Mutations in a nanobody directed against a Planctomycetaceae SPOR domain-containing protein

A tyrosine on one strand of the target, contacted by both CDR1 and CDR2 of the starting nanobody, is the landmark of this site. The target is a SPOR domain-containing protein from Planctomycetaceae, possibly represented by a single domain, and the binder is a 125-residue VHH. All structures and outcomes here are computed, not measured, and real binding may differ.

Target sequence: MFTFAVRLKQYQNDWYITVDGHRNAVHLRQKLQRKGLEGSRLQQLDGTSNYTFRIPQTSLATRVQLQKILRQHQQVRLLP

Starting nanobody: QVQLVETGGGLVQTGGSLRLSCKASGRTSSILVMGWFRQAPGKERDFVAKIRLPFDTTTYADSVKGRFTISRDNASNMVYLLMNNLKPEDTAVYYCAAAKDFFSKLTRPSEYDYWGQGTQVTVSS

Structure prediction before any mutation:
């Protein structure tokens, strides 16, 4: 089973998620959207295979829900 | 509403090093990218390096990769450009720039919202 790296960081009341691989980023963003966590469009980070999107934090529950989904995902390797 | 002030320019011999600093002040919370550009006499303003918040992802022009390092101090609103192994071709006025736009490639001057006044770097042979 192959995993892909994910980083998660809060900045200015938004959660930024960086995902290794375009297909992985698309699928993770779609999964989060189905759980009610609407993400921005994807931005490729220049010179890398990483893609970033953001999810607005509308409540404290947003953080808990987002972290729970990422930690429970069998293929996500959540980096510090 | 955002002010950028560069310091650290000067005269240095080929092979030398300099560190440029950029202090951001004002409404800095809207800034998502900070970068450095340079302009040699008779040339256009060229991209040097940028750092994208919040992960501090760095991008460099090919001509400076391996020699220059951009970094940031979040607590002080400072951005730095460490320039090692300087060459006469690096002689230019160096400008700090900042952008609110997360989604542009941000290698063109027109994509940046705020600019410093520049600091001269001169590399003698």
């Amino acid at each position: 089973m192959f995993t892909f790296a994910v980083r998660l960081k809060q900045y200015q009341n938004d959660w930024y998620i960086t995902v290794d691989g375009h297909r992985n980023a698309v699928h993770l963003r779609q999964k989060l959207q189905r759980k009610g966590l609407e993400g921005s469009r994807l931005q490729q980070l220049d010179g890398t295979s990483n893609y970033t999107f953001r999810i607005p934090q509308t409540s404290l529950a947003t953080r808990v829900q987002l972290q729970k989904i990422l930690r429970q995902h069998q293929q996500v390797r959540l980096l510090p | 509403q955002v002010q950028l002030v560069e310091t650290g320019g000067g005269l240095v011999q080929t092979g030398g090093s300099l560190r440029l600093s950029c202090k951001a002040s004002g409404r800095t919370s809207s800034i998502l990218v900070m970068g450095w550009f340079r302009q040699a006499p008779g040339k256009e303003r060229d991209f040097v390096a940028k750092i994208r918040l919040p992960f501090d992802t760095t991008t460099y022009a090919d001509s400076v990769k391996g020699r220059f390092t951009i970094s940031r101090d979040n607590a002080s609103n400072m951005v730095y450009l460490l320039m090692n192994n300087l060459k006469p071709e690096d002689t230019a006025v160096y400008y700090c720039a900042a952008a609110k736009d997360f989604f542009s490639k941000l290698t063109r001057p027109s994509e940046y919202d705020y600019w410093g006044q520049g600091t001269q770097v001169t590399v003698s042979s």

Residues are numbered sequentially along each chain, not by an antibody scheme. The landmark, target Tyr11, lies against binder Leu32, Leu53 and Pro54, while target Tyr16 meets binder Pro54, Phe55 and Phe102. Binder Lys50 forms a salt bridge with Asp46 in a target loop, and binder Thr57 sits beside target Leu45. Every mutation is in the binder. Each candidate is made from and compared with the reference, the leading design at that point, which is initially the starting nanobody.

(1) S29T, in CDR1, leaves predicted binding essentially unchanged. Binder Ser29 makes a backbone hydrogen bond with Gln12 in a target loop, and threonine makes the same bond. The added methyl group finds no new partner, which may explain its lack of effect. The reference keeps serine.

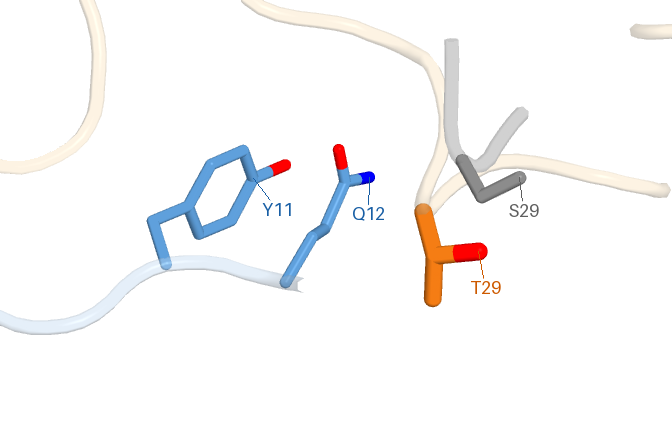
S29T is shown with target Tyr11 and Gln12, with the old side chain in gray, the new one in orange and target residues in blue. The close-ups each come from a single predicted structure, whose polar contacts are dashed; the text follows the consensus of the predictions, so the two can differ.

(2) With F103Y in CDR3, the modelled interaction is about as strong as before. Binder Phe103 rests against target Ser40 and Arg41. Tyrosine retains Arg41, gives up Ser40 and gains a backbone hydrogen bond with target Gln43. This polar loop appears to accept either ring, and the mutation is not adopted here.

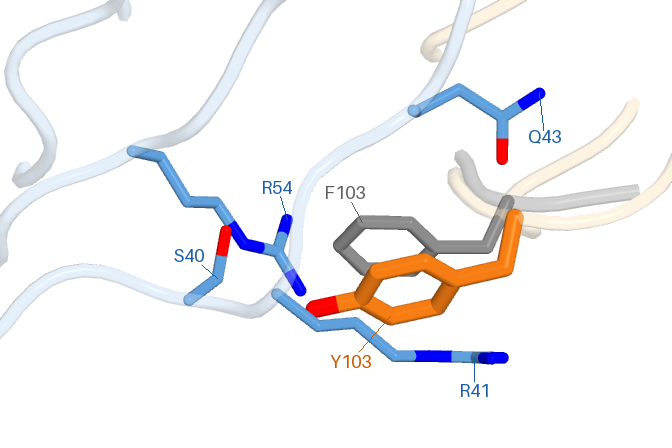
F103Y is shown with target Ser40, Arg41, Gln43 and Arg54.

(3) P54F, in CDR2, reduces predicted binding. Binder Pro54 nestles against target Lys9, Tyr11 and Tyr16 and forms a backbone hydrogen bond with Lys9. With phenylalanine, the model cannot place the nanobody reliably. A compact ring that also restrains the loop may suit this spot better than a projecting aromatic group. Proline stays.

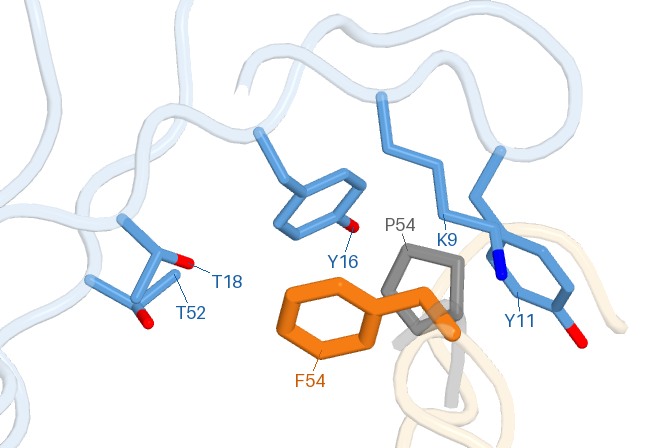
P54F is shown with target Lys9, Tyr11 and Tyr16.

(4) R52F in CDR2, combined with F103Y and K105P in CDR3, improves predicted binding. Binder Arg52 only grazes target Gln43 and Leu45, whereas phenylalanine settles against target Leu45 and Thr52. Binder Tyr103 contacts target Arg41 and Gln43, and Pro105, like the lysine it replaces, only brushes target Asp46. Elsewhere, binder Leu32 gains target Tyr16, Ser29 loses its bond to target Gln12, and Pro54 loses its hold on target Lys9. Better nonpolar contact at position 52 is a plausible contributor, but this candidate does not separate the mutations. All three enter the new reference.

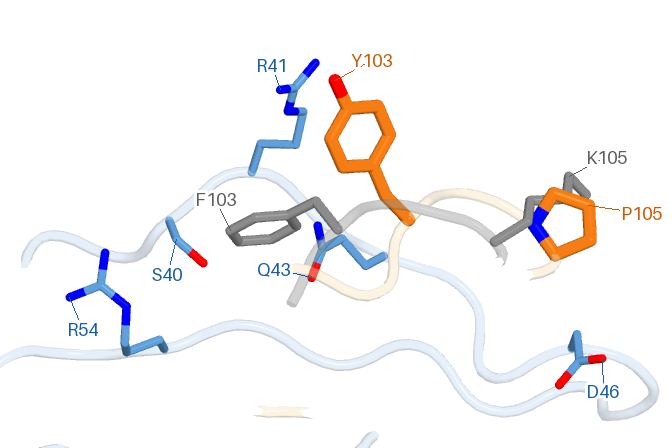
F103Y and K105P are shown with target Ser40, Arg41, Gln43 and Asp46.

(5) L53P, in CDR2, makes the nanobody less likely to bind, by the model. Binder Leu53 lies against target Tyr11, and the proline variant has no dependable binding orientation. Proline shortens the side chain and, placed just before Pro54, may force an unsuitable bend on the loop. Leucine is retained.

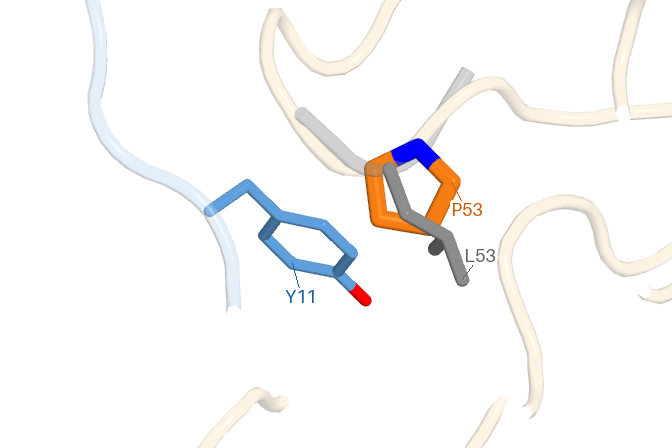
L53P is shown with target Tyr11.

(6) S29E makes no appreciable difference to predicted binding. In this reference binder Ser29 is only at the margin of target Gln12, and glutamate is equally peripheral. The negative charge gains no partner and seems to carry little cost. The reference is unchanged.

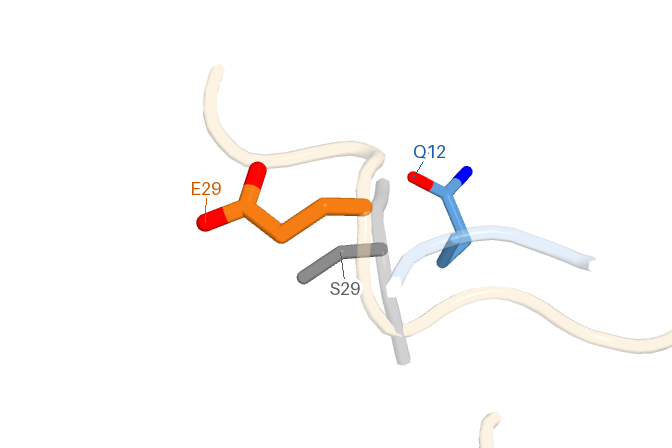
S29E is shown with target Gln12.

(7) After L32F in CDR1, predicted binding is much weaker. Binder Leu32 touches both target Tyr11 and Tyr16, but the model finds no convincing arrangement with phenylalanine. Although an aromatic group might seem a natural partner for tyrosines, the space may fit a branched side chain and exclude a larger, rigid ring. Leu32 remains.

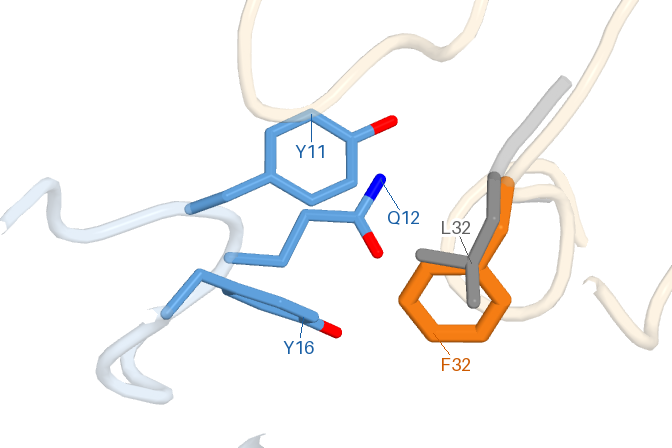
L32F is shown with target Tyr11, Gln12 and Tyr16.

(8) F55K, in CDR2, is far inferior by the score. Binder Phe55 spreads across target Arg7, Lys9, Tyr16 and Thr18, and with lysine the placement of the nanobody becomes uncertain. The mutation exchanges a broad nonpolar surface for a positive charge near two basic target residues, so lost packing and repulsion may both contribute. It is discarded.

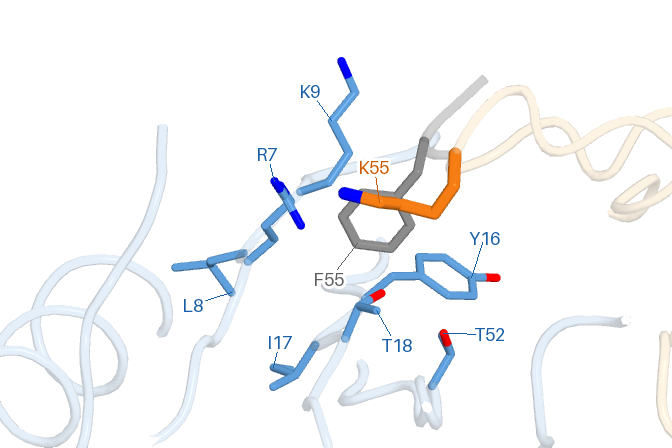
F55K is shown with target Arg7, Lys9, Tyr16 and Thr18.

(9) K50Y, F52Y and P54T, all in CDR2, together weaken the modelled interaction sharply. In the reference, binder Lys50 pairs with target Asp46, Phe52 contacts target Leu45 and Thr52, and Pro54 meets target Tyr11 and Tyr16. The candidate yields no trustworthy complex. It removes the charge needed for the salt bridge, adds a hydroxyl at a largely nonpolar contact and frees the loop backbone. Any of these could matter, and none is carried forward.

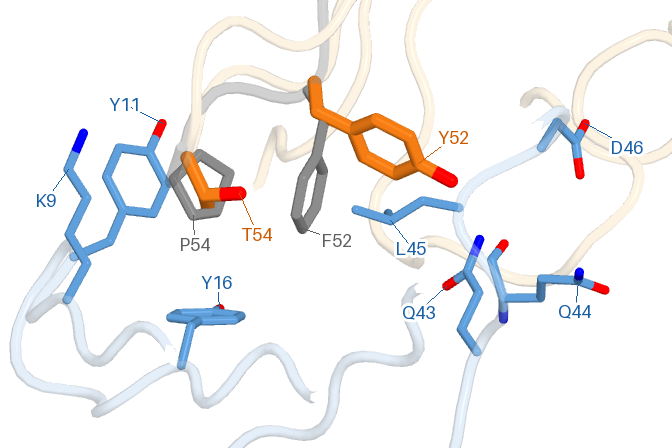
P54T and F52Y are shown with target Lys9, Tyr11, Tyr16, Leu45 and Asp46.

(10) For L53Y, predicted binding is about level with the reference. Tyrosine lies against target Tyr11 just as binder Leu53 does, without reaching anything new. Either side chain apparently supplies enough surface for this contact, and leucine is kept.

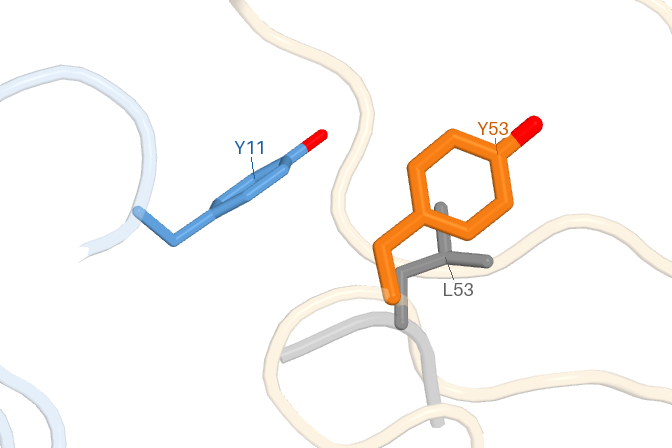
L53Y is shown with target Tyr11.

(11) The combination of S29D, I31T and F52R lowers predicted binding. In the reference, binder Ser29 skims target Gln12, Ile31 makes a backbone hydrogen bond with target Tyr11, and Phe52 covers target Leu45 and Thr52. The candidate cannot be positioned with confidence. Since glutamate is tolerated at position 29, suspicion falls more on the loss of nonpolar side chains at 31 and 52, although their effects are not separated. The reference stands.

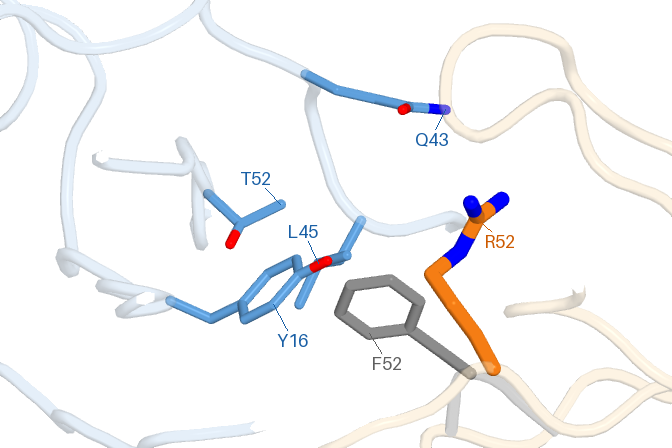
F52R is shown with target Tyr16, Gln43, Leu45 and Thr52.

(12) L53W gives weaker predicted binding. The contact of binder Leu53 with target Tyr11 gives way to a complex whose geometry is uncertain. Because tyrosine is accepted here, aromatic character is unlikely to be the problem, and the larger double ring may simply exceed the available room. Tryptophan is not adopted.

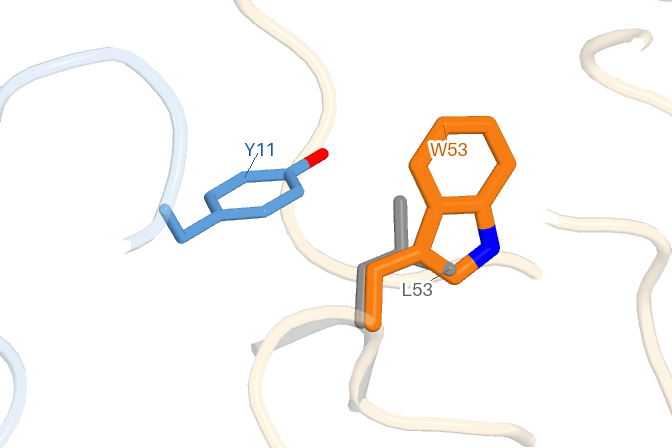
L53W is shown with target Tyr11.

(13) With F52L, the nanobody is about as likely to bind, by the model. Binder Phe52 contacts target Leu45 and Thr52, while leucine only just reaches Leu45. Binder Phe55 takes up both target residues and lets go of target Arg7. Binder Ile31 also loses its bond to target Tyr11, and Leu32 its contact with target Tyr16. A neighbor thus seems able to compensate for a smaller hydrophobic residue at 52. The reference keeps phenylalanine.

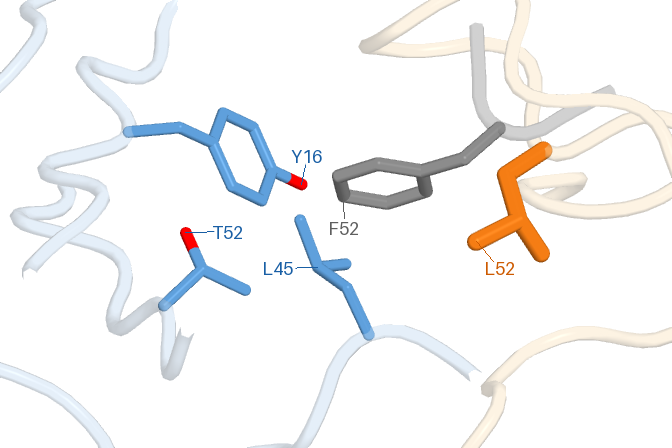
F52L is shown with target Tyr16, Leu45 and Thr52.

(14) T57F, in CDR2, strengthens the modelled interaction. Binder Thr57 makes only a glancing contact with target Leu45, whereas phenylalanine extends over Leu45 and on to Asp46 and Thr48 in the adjoining loop. Binder Phe52 gains target Tyr16 and Thr59 gains target Asp46, while Tyr103 loses target Gln43. The ring probably helps by covering surface that the short threonine leaves open. This candidate becomes the reference.

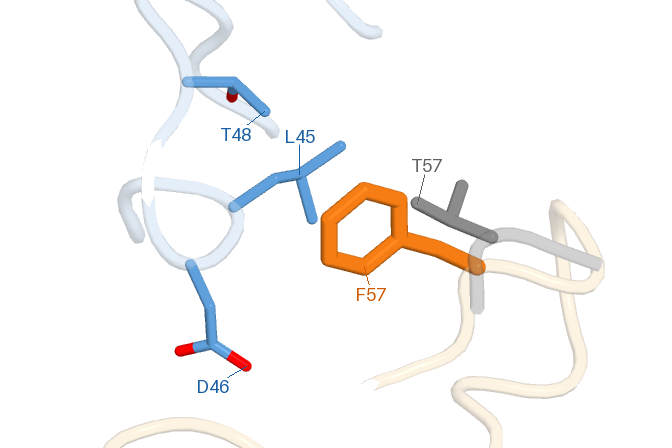
T57F is shown with target Leu45, Asp46 and Thr48.

(15) F55L is superior by the score. Binder Phe55 lies across target Arg7, Lys9, Tyr16, Ile17 and Thr18. Leucine retains Lys9 and otherwise contacts target Leu45 and Thr52, which binder Phe52 relinquishes. Binder Pro54 recovers its backbone hydrogen bond with target Lys9, while Ile31 loses its bond to target Tyr11. The smaller side chain may let the loop seat more comfortably while remaining uncharged and hydrophobic, unlike lysine. Leu55 is carried into the reference.

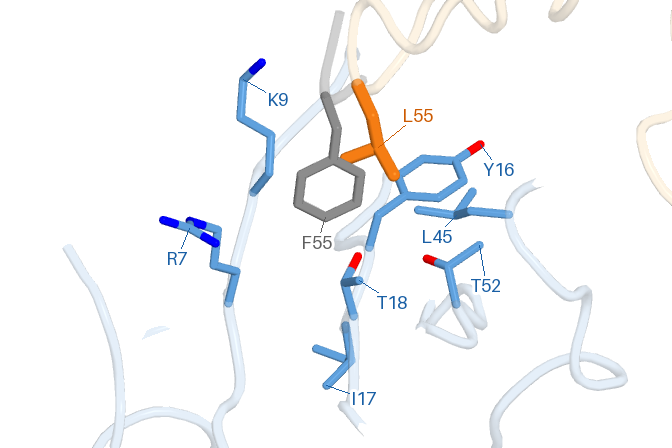
F55L is shown with target Lys9, Tyr16, Thr18, Leu45 and Thr52.

(16) On introducing F52E, predicted binding falls steeply. Binder Phe52 now rests against target Tyr16, and the glutamate variant has no well-defined placement. A carboxylate among the surrounding nonpolar groups would probably shed water without gaining a compensating partner. Phenylalanine stays.

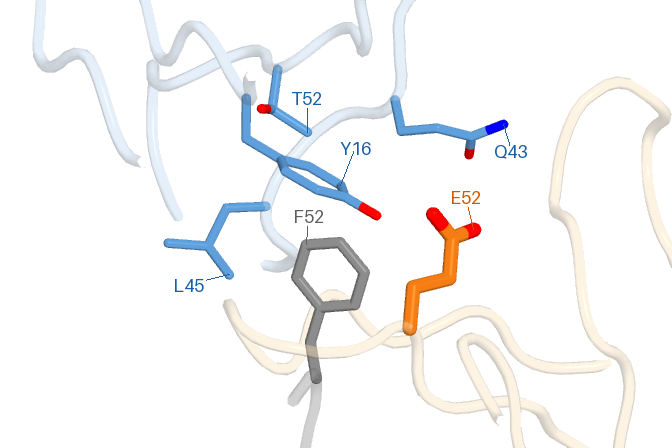
F52E is shown with target Tyr16, Gln43, Leu45 and Thr52.

(17) F52T, P54Y and T59R, all in CDR2, make the modelled interaction much weaker. Threonine at binder position 52 loses target Tyr16 and finds no consistent replacement. Binder Tyr54 still meets target Tyr11 and Tyr16 but lacks proline's backbone bond to target Lys9. Binder Arg59 stays against target Asp46, exchanging threonine's hydrogen bond for a salt bridge. Elsewhere, binder Ile31 regains its bond to target Tyr11, and Leu55 trades target Lys9 for Thr18. The losses at 52 and 54 may outweigh the new charge pair, though no mutation is isolated. All three are dropped.

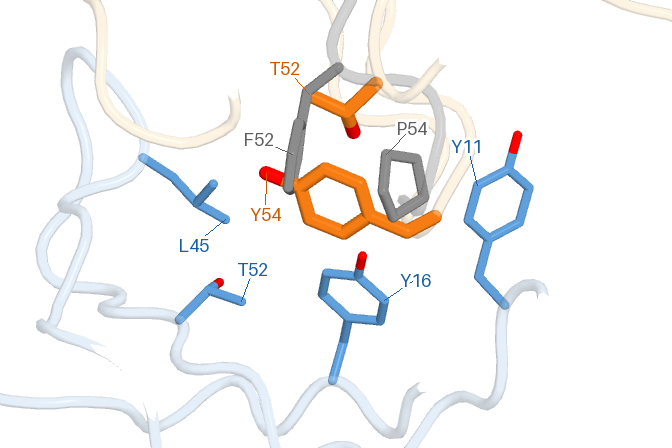
P54Y and F52T are shown with target Tyr11, Tyr16, Leu45 and Thr52.

(18) S29T, applied to the current reference, has no clear effect on predicted binding. Binder Ser29 again has its backbone hydrogen bond with target Gln12, and threonine preserves it. As in the first candidate, the side chain seems to matter little, and serine is kept.

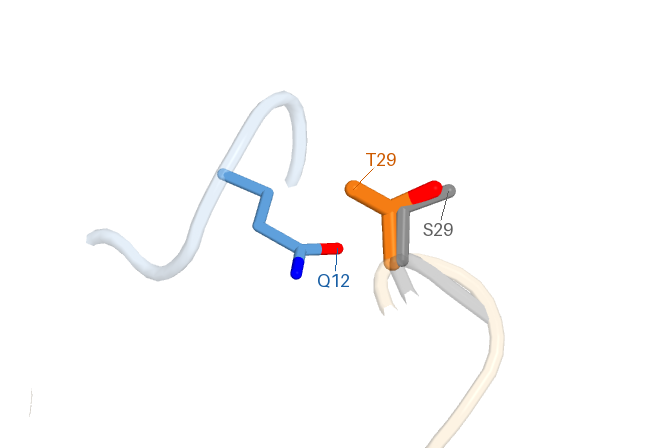
S29T is shown with target Gln12.

(19) F57L greatly reduces predicted binding. Binder Phe57 spans target Leu45, Asp46 and Thr48, but leucine reaches only Leu45, and binder Pro54 loses its backbone bond to target Lys9. Taken with the result for threonine, this suggests that the position needs the reach and flat face of a ring, and that hydrophobicity alone is insufficient. The reference retains Phe57.

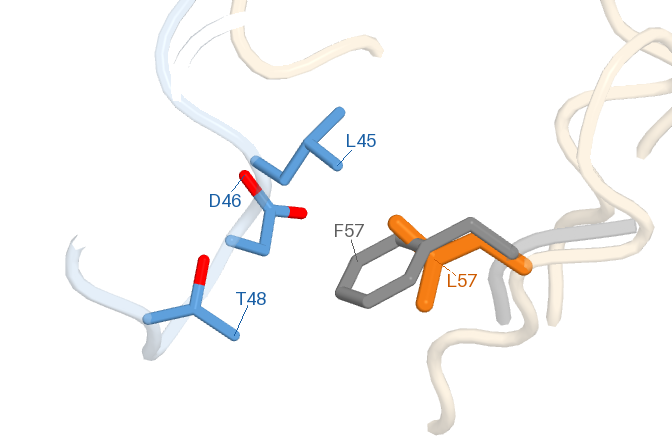
F57L is shown with target Leu45, Asp46 and Thr48.

The best design overall is candidate 15, which differs from the start by R52F, F55L, T57F, F103Y and K105P. Its predicted binding is much stronger than that of the starting nanobody, although confidence in the modelled interface is only moderate.

Final nanobody: QVQLVETGGGLVQTGGSLRLSCKASGRTSSILVMGWFRQAPGKERDFVAKIFLPLDFTTYADSVKGRFTISRDNASNMVYLLMNNLKPEDTAVYYCAAAKDFYSPLTRPSEYDYWGQGTQVTVSS

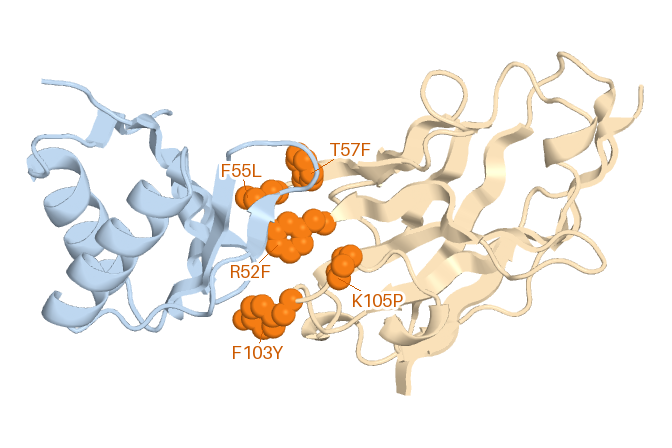
The final complex is shown with the target in pale blue, the binder in pale orange and the side chains that differ from the start as orange spheres.

The predictions favor a binder that covers the target's strands with closely fitted nonpolar side chains, mostly from CDR2. Around target Tyr11 and Tyr16, they favor leucine at binder position 32, leucine or tyrosine at 53, and proline at 54, which also bonds to target Lys9 through the backbone. Position 52 is best kept hydrophobic, with phenylalanine retained and leucine comparable where tested. Around target Leu45, the preferred size depends on position: leucine at 55, reaching Lys9 and Thr52 as well, and phenylalanine at 57, extending to Asp46 and Thr48.

At the edges, binder Lys50 and Thr59 provide polar partners for target Asp46, and Phe102 contacts target Gln43 and Thr52, though none of these is tested alone. Either phenylalanine or tyrosine serves at binder position 103, beside target Arg41, and position 29 accepts serine, threonine or glutamate. The predictions argue against glutamate at 52, lysine at 55, phenylalanine at 32 or 54, tryptophan or proline at 53, and replacing the ring at 57 with a smaller side chain.